# A minibinder for a Halomonadaceae GAF domain-containing protein

The starting design, an 80-residue minibinder, lay with its first helix along a GAF domain-containing protein from Halomonadaceae, while its second helix touched one edge of the site. All structures and binding effects here were computed, not measured in experiments.

Target: MVKGEQARLRALRQLALLDTPPEERFDRIARLAIQFFGVEAALVTLVDEDRQWFKSRQGIELTQTCRTESFCAHAIQGEGIFEIEDASQDSRFKDFVLVKAHQGIRFYAGVPMTTTNGFKVGTFCLIDSVPRRLNEQQRQVLRDLAACAEDEINRSHSKHCLDNAK

Starting binder: HYYRVTFRQFFNIYNDIYEFQRRGDNMSPEERELLRELIAKFERMDELQGEPESDEVSEEILRLYQEIMEIIQKIKEMQQ

Here is the predicted structure of the unmutated complex.
Amino acid sequence: MVKGEQARLRALRQLALLDTPPEERFDRIARLAIQFFGVEAALVTLVDEDRQWFKSRQGIELTQTCRTESFCAHAIQGEGIFEIEDASQDSRFKDFVLVKAHQGIRFYAGVPMTTTNGFKVGTFCLIDSVPRRLNEQQRQVLRDLAACAEDEINRSHSKHCLDNAK
Amino acid sequence: HYYRVTFRQFFNIYNDIYEFQRRGDNMSPEERELLRELIAKFERMDELQGEPESDEVSEEILRLYQEIMEIIQKIKEMQQ
Repeated sequence: MVKGEQARLRALRQLALLDTPPEERFDRIARLAIQFFGVEAALVTLVDEDRQWFKSRQGIELTQTCRTESFCAHAIQGEGIFEIEDASQDSRFKDFVLVKAHQGIRFYAGVPMTTTNGFKVGTFCLIDSVPRRLNEQQRQVLRDLAACAEDEINRSHSKHCLDNAK
Repeated sequence: HYYRVTFRQFFNIYNDIYEFQRRGDNMSPEERELLRELIAKFERMDELQGEPESDEVSEEILRLYQEIMEIIQKIKEMQQ
């Protein structure tokens, strides 16, 4: 048991986002990412104790996967963009089931989303079936979209901000 | 034209297998046997996805995909 991990999980659960229905405030951000990057999927991902769960999942229909097969679980260990140009060539990930597959994941880029009290609870991320390398303009756009997603996870489930916009 | 399973189709099958495996202790012997068969067919289909394109490979991939979807549906019906 890791002390910081229990506090992180409490912060995550306090957001009250896990296992809730899709919300436009997250989906619009992920849709913009799909449009701008042209990747297979863009996700708002929360890293729970034994799973990663997708609050938004544009481009795929998965709702969650196990944590031990998660790029996002690695991304929340660091700062800034965690980018894997080709997961099939990365010793950490080449043996993941979703990477070994011939139509599997090759590219991942994720930015940790941090709660107001400092815990990295998940990522805003991009996934593609072909290798990619983001240029600096693309990295800045990814940071900006991730910042928008981070603001949304830290906003109380507020009807005022999103319900009125729709 | 040659048939291949798409990224989305692959991920949907993977998700169904993952969810079935999470319920392993609660599965009947029949369900466990179907899951074993499902995994074997999924792995074989993925192997074929890596082979050079041909009518023969495409026909086998399509056949496996259809069998996989039938097994998934059968397991889901048994769990109702």

The binder's Phe7, Phe10, Phe11 and Tyr14 covered a largely nonpolar patch around target Leu62, Leu98 and Ile105. Binder Arg8 formed a salt bridge with target Glu61, and binder Asp46 hydrogen-bonded to the backbone of target His102. Each variant changed the running best, initially this design.

## The nonpolar patch

The first variant was Phe10Trp + Phe11His. Phe10 had rested on target Leu98 and Ala101, and Phe11 on target Leu62, Leu98 and Ile105. The pair was predicted to be harmless and was not kept. Trp10 added target Gln103 while His11 only grazed the patch, so a gain may have offset a loss.

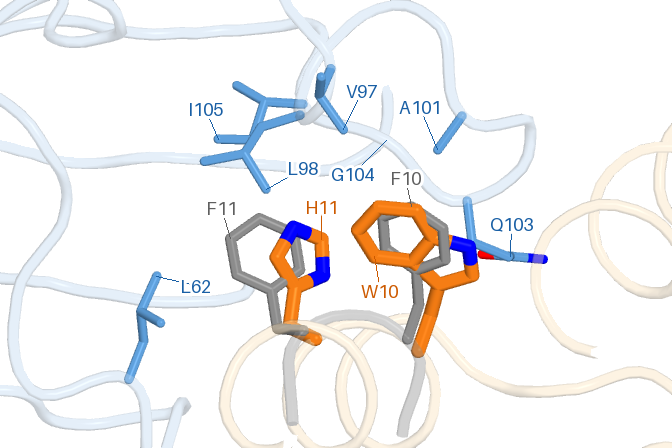
Phe10Trp + Phe11His near target Leu62, Leu98 and Ala101, with old side chains gray, new ones orange and target residues blue. The close-ups each come from a single predicted structure, whose polar contacts are dashed; the description keeps to bonds found in a majority of the models.

Phe7Tyr + Gly50Lys altered a ring lying against target Glu40, Gly104, Ile105 and Ser129, and a glycine that brushed target His102. The modelled interaction got far weaker, and no reliable pose emerged. Burying a hydroxyl can be costly, though the lysine could also have contributed.

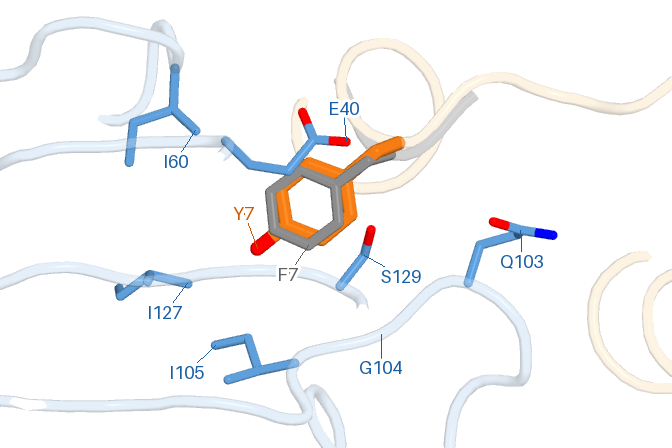
Phe7Tyr laid onto the earlier pose, near target Glu40, Gly104 and Ile105.

## The edges near target Gln64 and His102

Glu19Gly + Glu47Thr replaced glutamates that lightly touched target Gln64 and His102, respectively. This was predicted to be harmful, and the pose became uncertain. Such faint contacts explain little, although both new residues favor helices less than glutamate does.

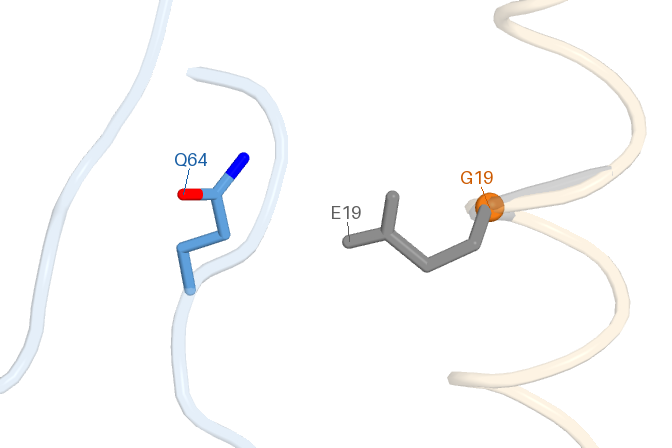
Glu19Gly laid onto the earlier pose, beside target Gln64.

Next came Asn15Asp + Tyr18Met + Gly50Asn. Asn15 had sat against target Leu62 and Gly50 near target His102, while Tyr18 lay on target Thr65 and Cys66, hydrogen-bonding to the latter's backbone. The modelled interaction weakened. No dependable pose remained, but a new charge beside the leucine was one possible cost.

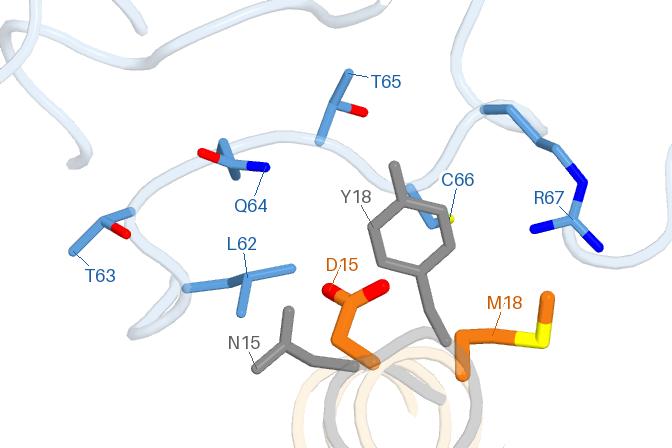
Tyr18Met and Asn15Asp near target Leu62, Thr65 and Cys66.

In Val5Ile + Gly50Met, the old residues had only skimmed target Gln103 and His102. Predicted binding was about unchanged, and the running best stood. Ile5 stayed marginal and Met50 settled on target Ala101. Binder Phe7 gained target Ile127 while binder Tyr18 lost its packing on target Cys66, perhaps an even trade.

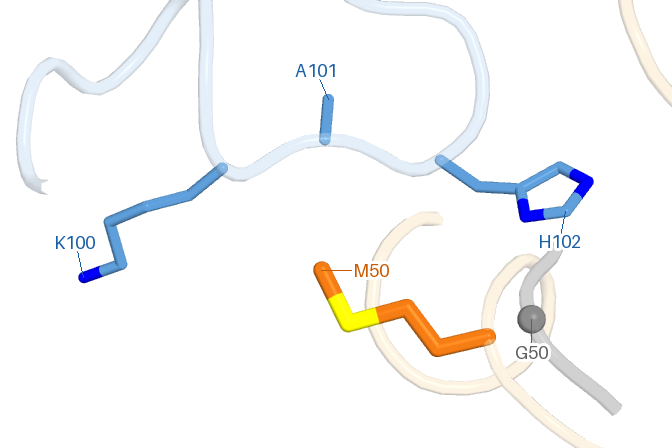
Gly50Met near target Lys100, Ala101 and His102.

Tyr18His + Glu19Thr replaced the tyrosine on target Thr65 and Cys66 and the glutamate near target Gln64. The changes were predicted to be harmless but were not carried forward. Neither new residue held a steady contact, though binder Phe7 again reached target Ile127. Tyr18's contacts therefore seemed dispensable.

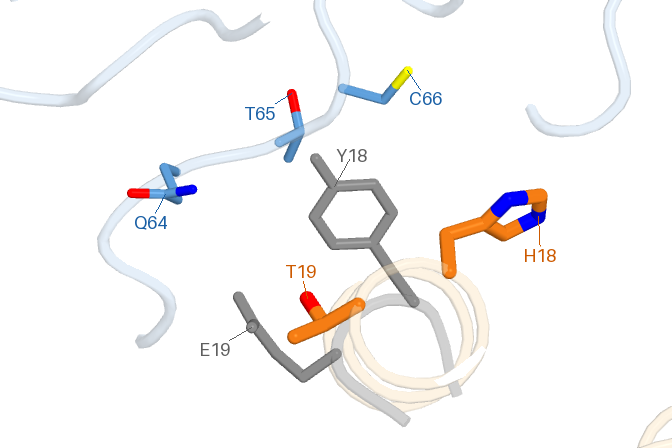
Tyr18His + Glu19Thr near target Gln64, Thr65 and Cys66.

## The stretch from target Gly59 to Thr63 and its surroundings

Arg4Lys + Phe11Thr changed an arginine with no stable target contact and the ring on target Leu62, Leu98 and Ile105. The modelled interaction got stronger, making this the running best. Lys4 grazed target Gln103, and Thr11 packed against target Ile60 and Leu62. Binder Tyr14 also reached target Leu62, and binder Asn15 gained hydrogen bonds to target Thr63. Removing the ring may have let the helix settle closer, though neither change was tried alone.

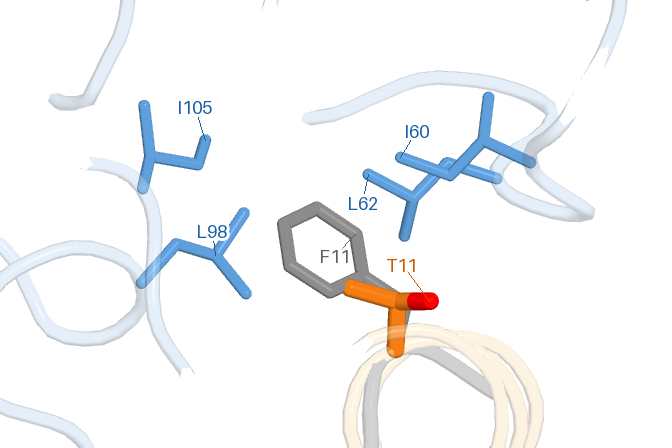
Phe11Thr among target Ile60, Leu62, Leu98 and Ile105.

Thr11Ser + Asn15Ser shortened the residues touching target Ile60 and Leu62 and bonding to target Thr63. The pair was predicted to be harmful. Ser11 made only glancing contacts, and Ser15 kept target Leu62 without the hydrogen bonds. Threonine's methyl group had probably supplied useful nonpolar packing.

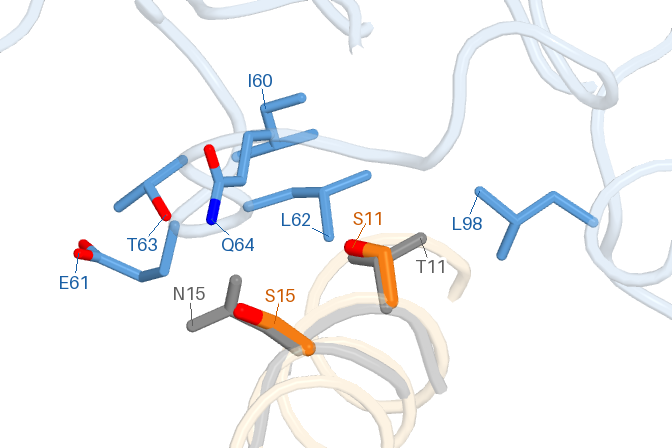
Asn15Ser + Thr11Ser near target Ile60, Leu62 and Thr63.

Phe7Tyr + Arg8Leu + Tyr14Trp changed the ring by target Ile60, Gly104 and Ile105, the salt bridge to target Glu61, and the tyrosine on target Leu62, Val97 and Leu98. Predicted binding fell sharply, leaving no trustworthy pose. The added hydroxyl, lost charge and bulkier ring were all plausible causes.

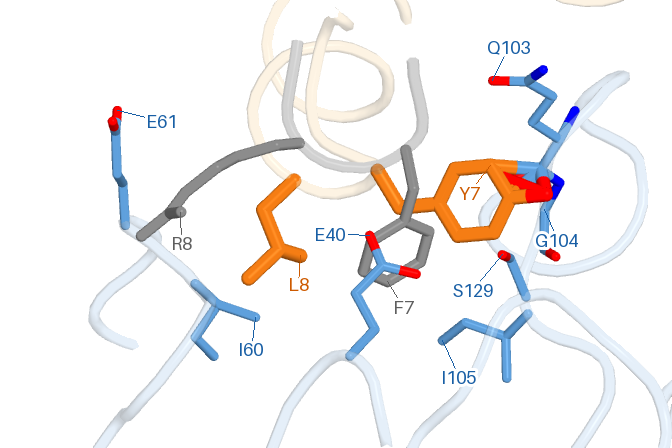
Phe7Tyr and Arg8Leu near target Glu40, Glu61 and Ile105.

In Asn15Phe + Arg22Ile + Gln49Phe, the outgoing residues had bonded to target Thr63, brushed target Gln64 and leaned on target His102, respectively. The modelled interaction got weaker. Phe15 lay on target Leu62 and Thr63, Ile22 made no lasting contact, and Phe49 stayed on target His102. Binder Thr11 lost target Ile60 and binder Glu19 lost a hydrogen bond to target Thr63, suggesting that a ring at 15 propped the helix away.

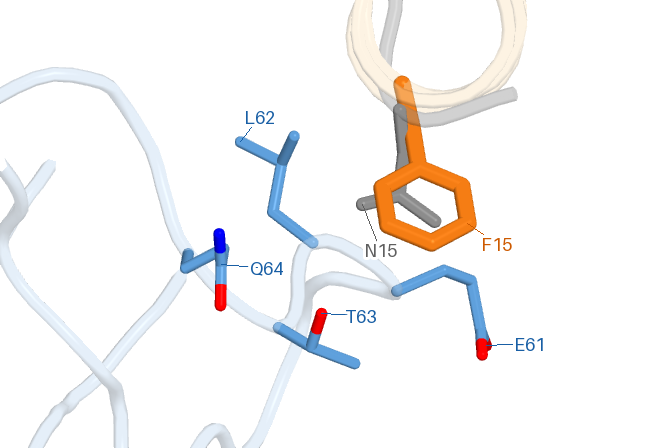
Asn15Phe beside target Glu61, Leu62 and Thr63.

Thr11Phe + Arg22Lys replaced the threonine on target Ile60 and Leu62 and the arginine skimming target Gln64. This was predicted to be harmful. Lys22 stayed peripheral, while Phe11 resumed its original contacts without target Ile60, and binder Asn15 lost a hydrogen bond to target Thr63. That supported the idea that phenylalanine fitted less well here.

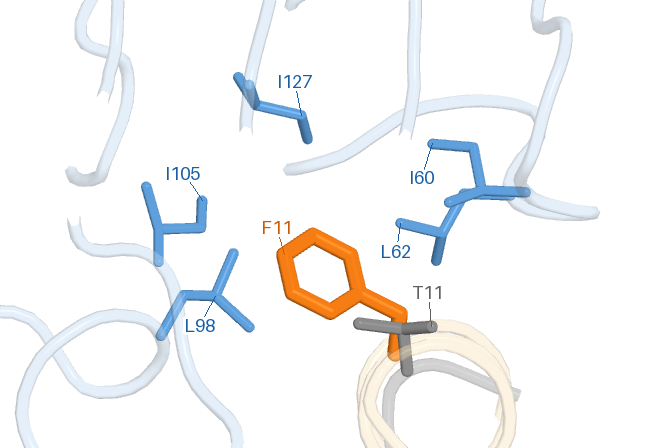
Thr11Phe among target Ile60, Leu62, Leu98 and Ile105.

## Across the central face and its rims

Phe7Ala + Asp46Glu removed the ring by target Gly104 and Ile105 and lengthened the aspartate touching target Ala101 and His102. The modelled interaction became much weaker, with no reliable pose. Alanine probably left a cavity, and the longer acid may have disturbed the hydrogen bond to target His102.

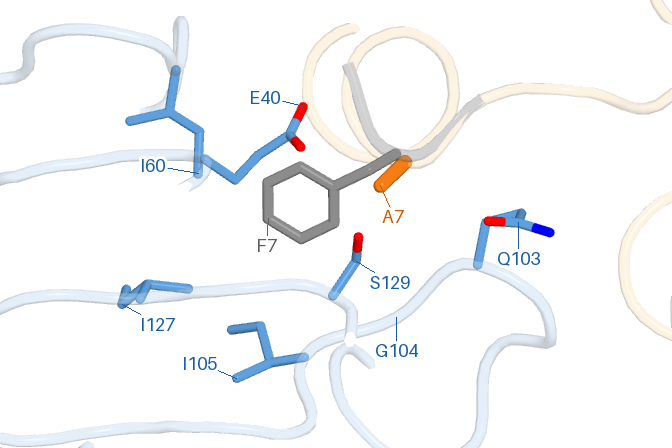
Phe7Ala laid onto the earlier pose, near target Glu40, Gly104 and Ile105.

Thr11Met + Asn12Met + Met45Leu followed. Thr11 had touched target Ile60 and Leu62, Asn12 target Glu61, and Met45 no target residue consistently. The set was predicted to be helpful and became the running best. Met11 spanned target Ile60, Leu62, Leu98 and Gly104, Met12 stayed on target Glu61, and Leu45 remained off the interface. Binder Phe10 traded target Leu98 for Gln103. A flexible chain at 11 may have filled the patch better, but the credit could not be divided.

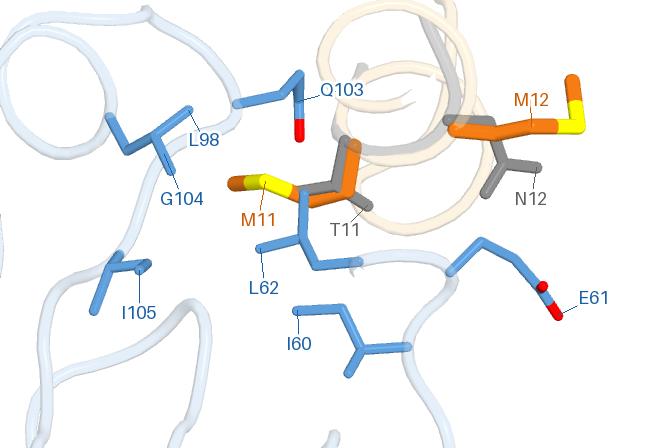
Thr11Met and Asn12Met near target Ile60, Glu61, Leu62 and Leu98.

Met12Phe + Gln49Asn altered the methionine on target Glu61 and a glutamine now only brushing target His102 and Gln103. The modelled interaction weakened. Both new residues kept those contacts, but binder Phe10 lost target Gln103 and binder Met11 lost target Leu62. A small shift may have loosened the central packing, despite a new hydrogen bond from binder Arg8 to target Gly59.

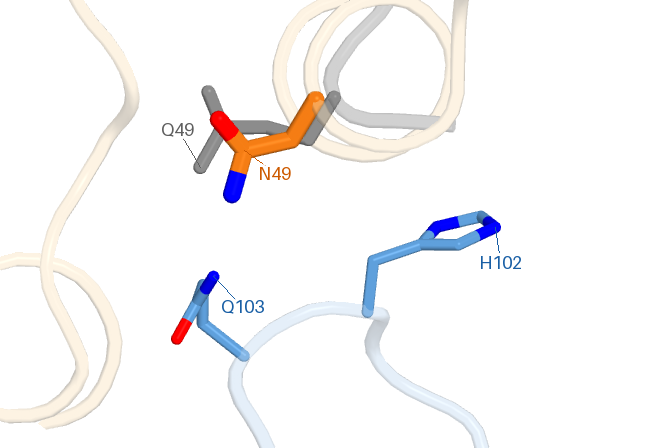
Gln49Asn beside target His102 and Gln103.

Phe10Tyr + Asn15Gly changed the ring on target Ala101 and Gln103 and the asparagine that touched target Glu61 and Leu62 and bonded to Thr63. The pair was predicted to be helpful, giving a new running best. Tyr10 kept the same partners, while Gly15 merely grazed target Leu62. Binder Phe7, Arg8 and Glu19 gained packing on target Ile127, Gly59 and Gln64, respectively. The helix may have reseated, making the lost bonds to target Thr63 unnecessary, although neither change was isolated.

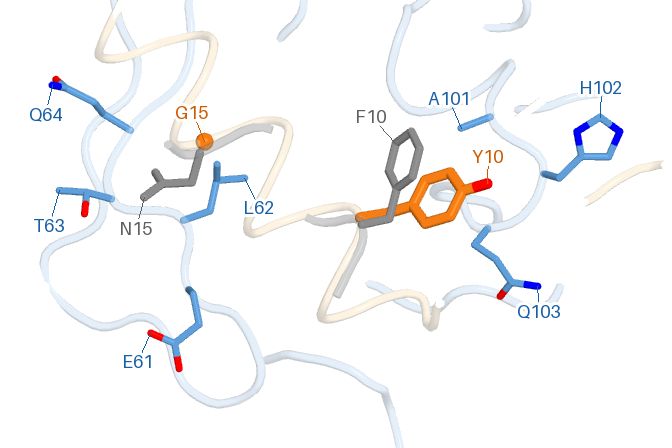
Asn15Gly + Phe10Tyr near target Leu62, Thr63, Ala101 and Gln103.

Phe7Tyr + Glu19Asp altered the ring on target Glu40, Gly104, Ile105, Ile127 and Ser129, and the glutamate now hydrogen-bonded to target Gln64. The modelled interaction got far weaker. Tyr7 lost both target isoleucines, Asp19 only skimmed target Thr63 and Gln64, and binder Asp46 lost its packing on target His102. As in the other Tyr7 variants, the hydroxyl may have been a poor fit among nonpolar side chains.

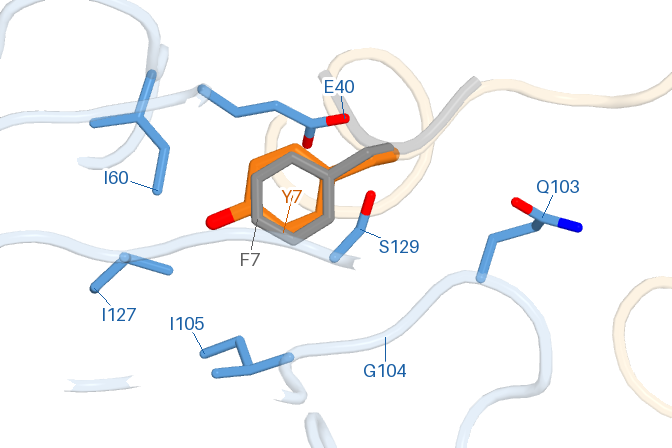
Phe7Tyr near target Glu40, Ile105, Ile127 and Ser129.

## What the target wants from a binder

The best design carried Arg4Lys + Phe10Tyr + Phe11Met + Asn12Met + Asn15Gly + Met45Leu. Its modelled interaction was far stronger than the starting design's, and its pose was predicted with confidence.

Final binder: HYYKVTFRQYMMIYGDIYEFQRRGDNMSPEERELLRELIAKFERLDELQGEPESDEVSEEILRLYQEIMEIIQKIKEMQQ

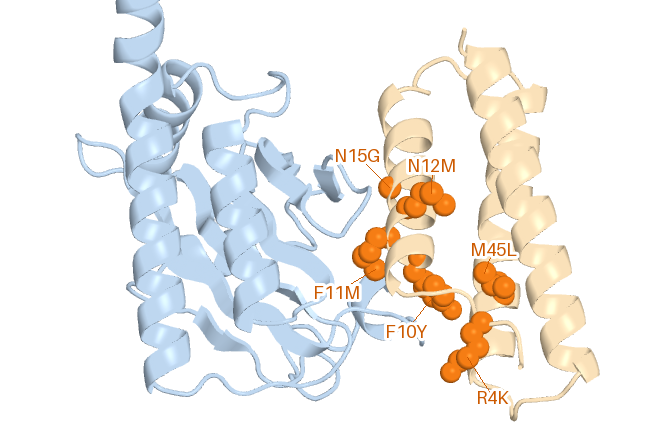
The final complex, with the target pale blue, the binder pale orange and side chains that differ from the start as orange spheres.

The predictions favored phenylalanine at binder position 7, against target Gly104, Ile105 and Ile127. Every variant with tyrosine or alanine there fared far worse, though each carried other changes. At position 11 they favored a side chain that packed on target Ile60, such as methionine or threonine, over phenylalanine or serine.

Aromatic rings at binder positions 10 and 14 covered target Ala101 and Leu98, respectively. Binder Arg8 paired with target Glu61, and binder Asp46 bonded to target His102. These were retained, although their individual worth was not established. The best design also had methionine at 12, glycine at 15 and glutamate at 19, reaching target Gln64, while Tyr18 appeared replaceable.

Variants with phenylalanine at 12 or 15, or aspartate or serine at 15, were disfavored. Overall, the predictions favored a first helix seated snugly on the nonpolar patch, without extra bulk against the target's loop from Gly59 to Thr63.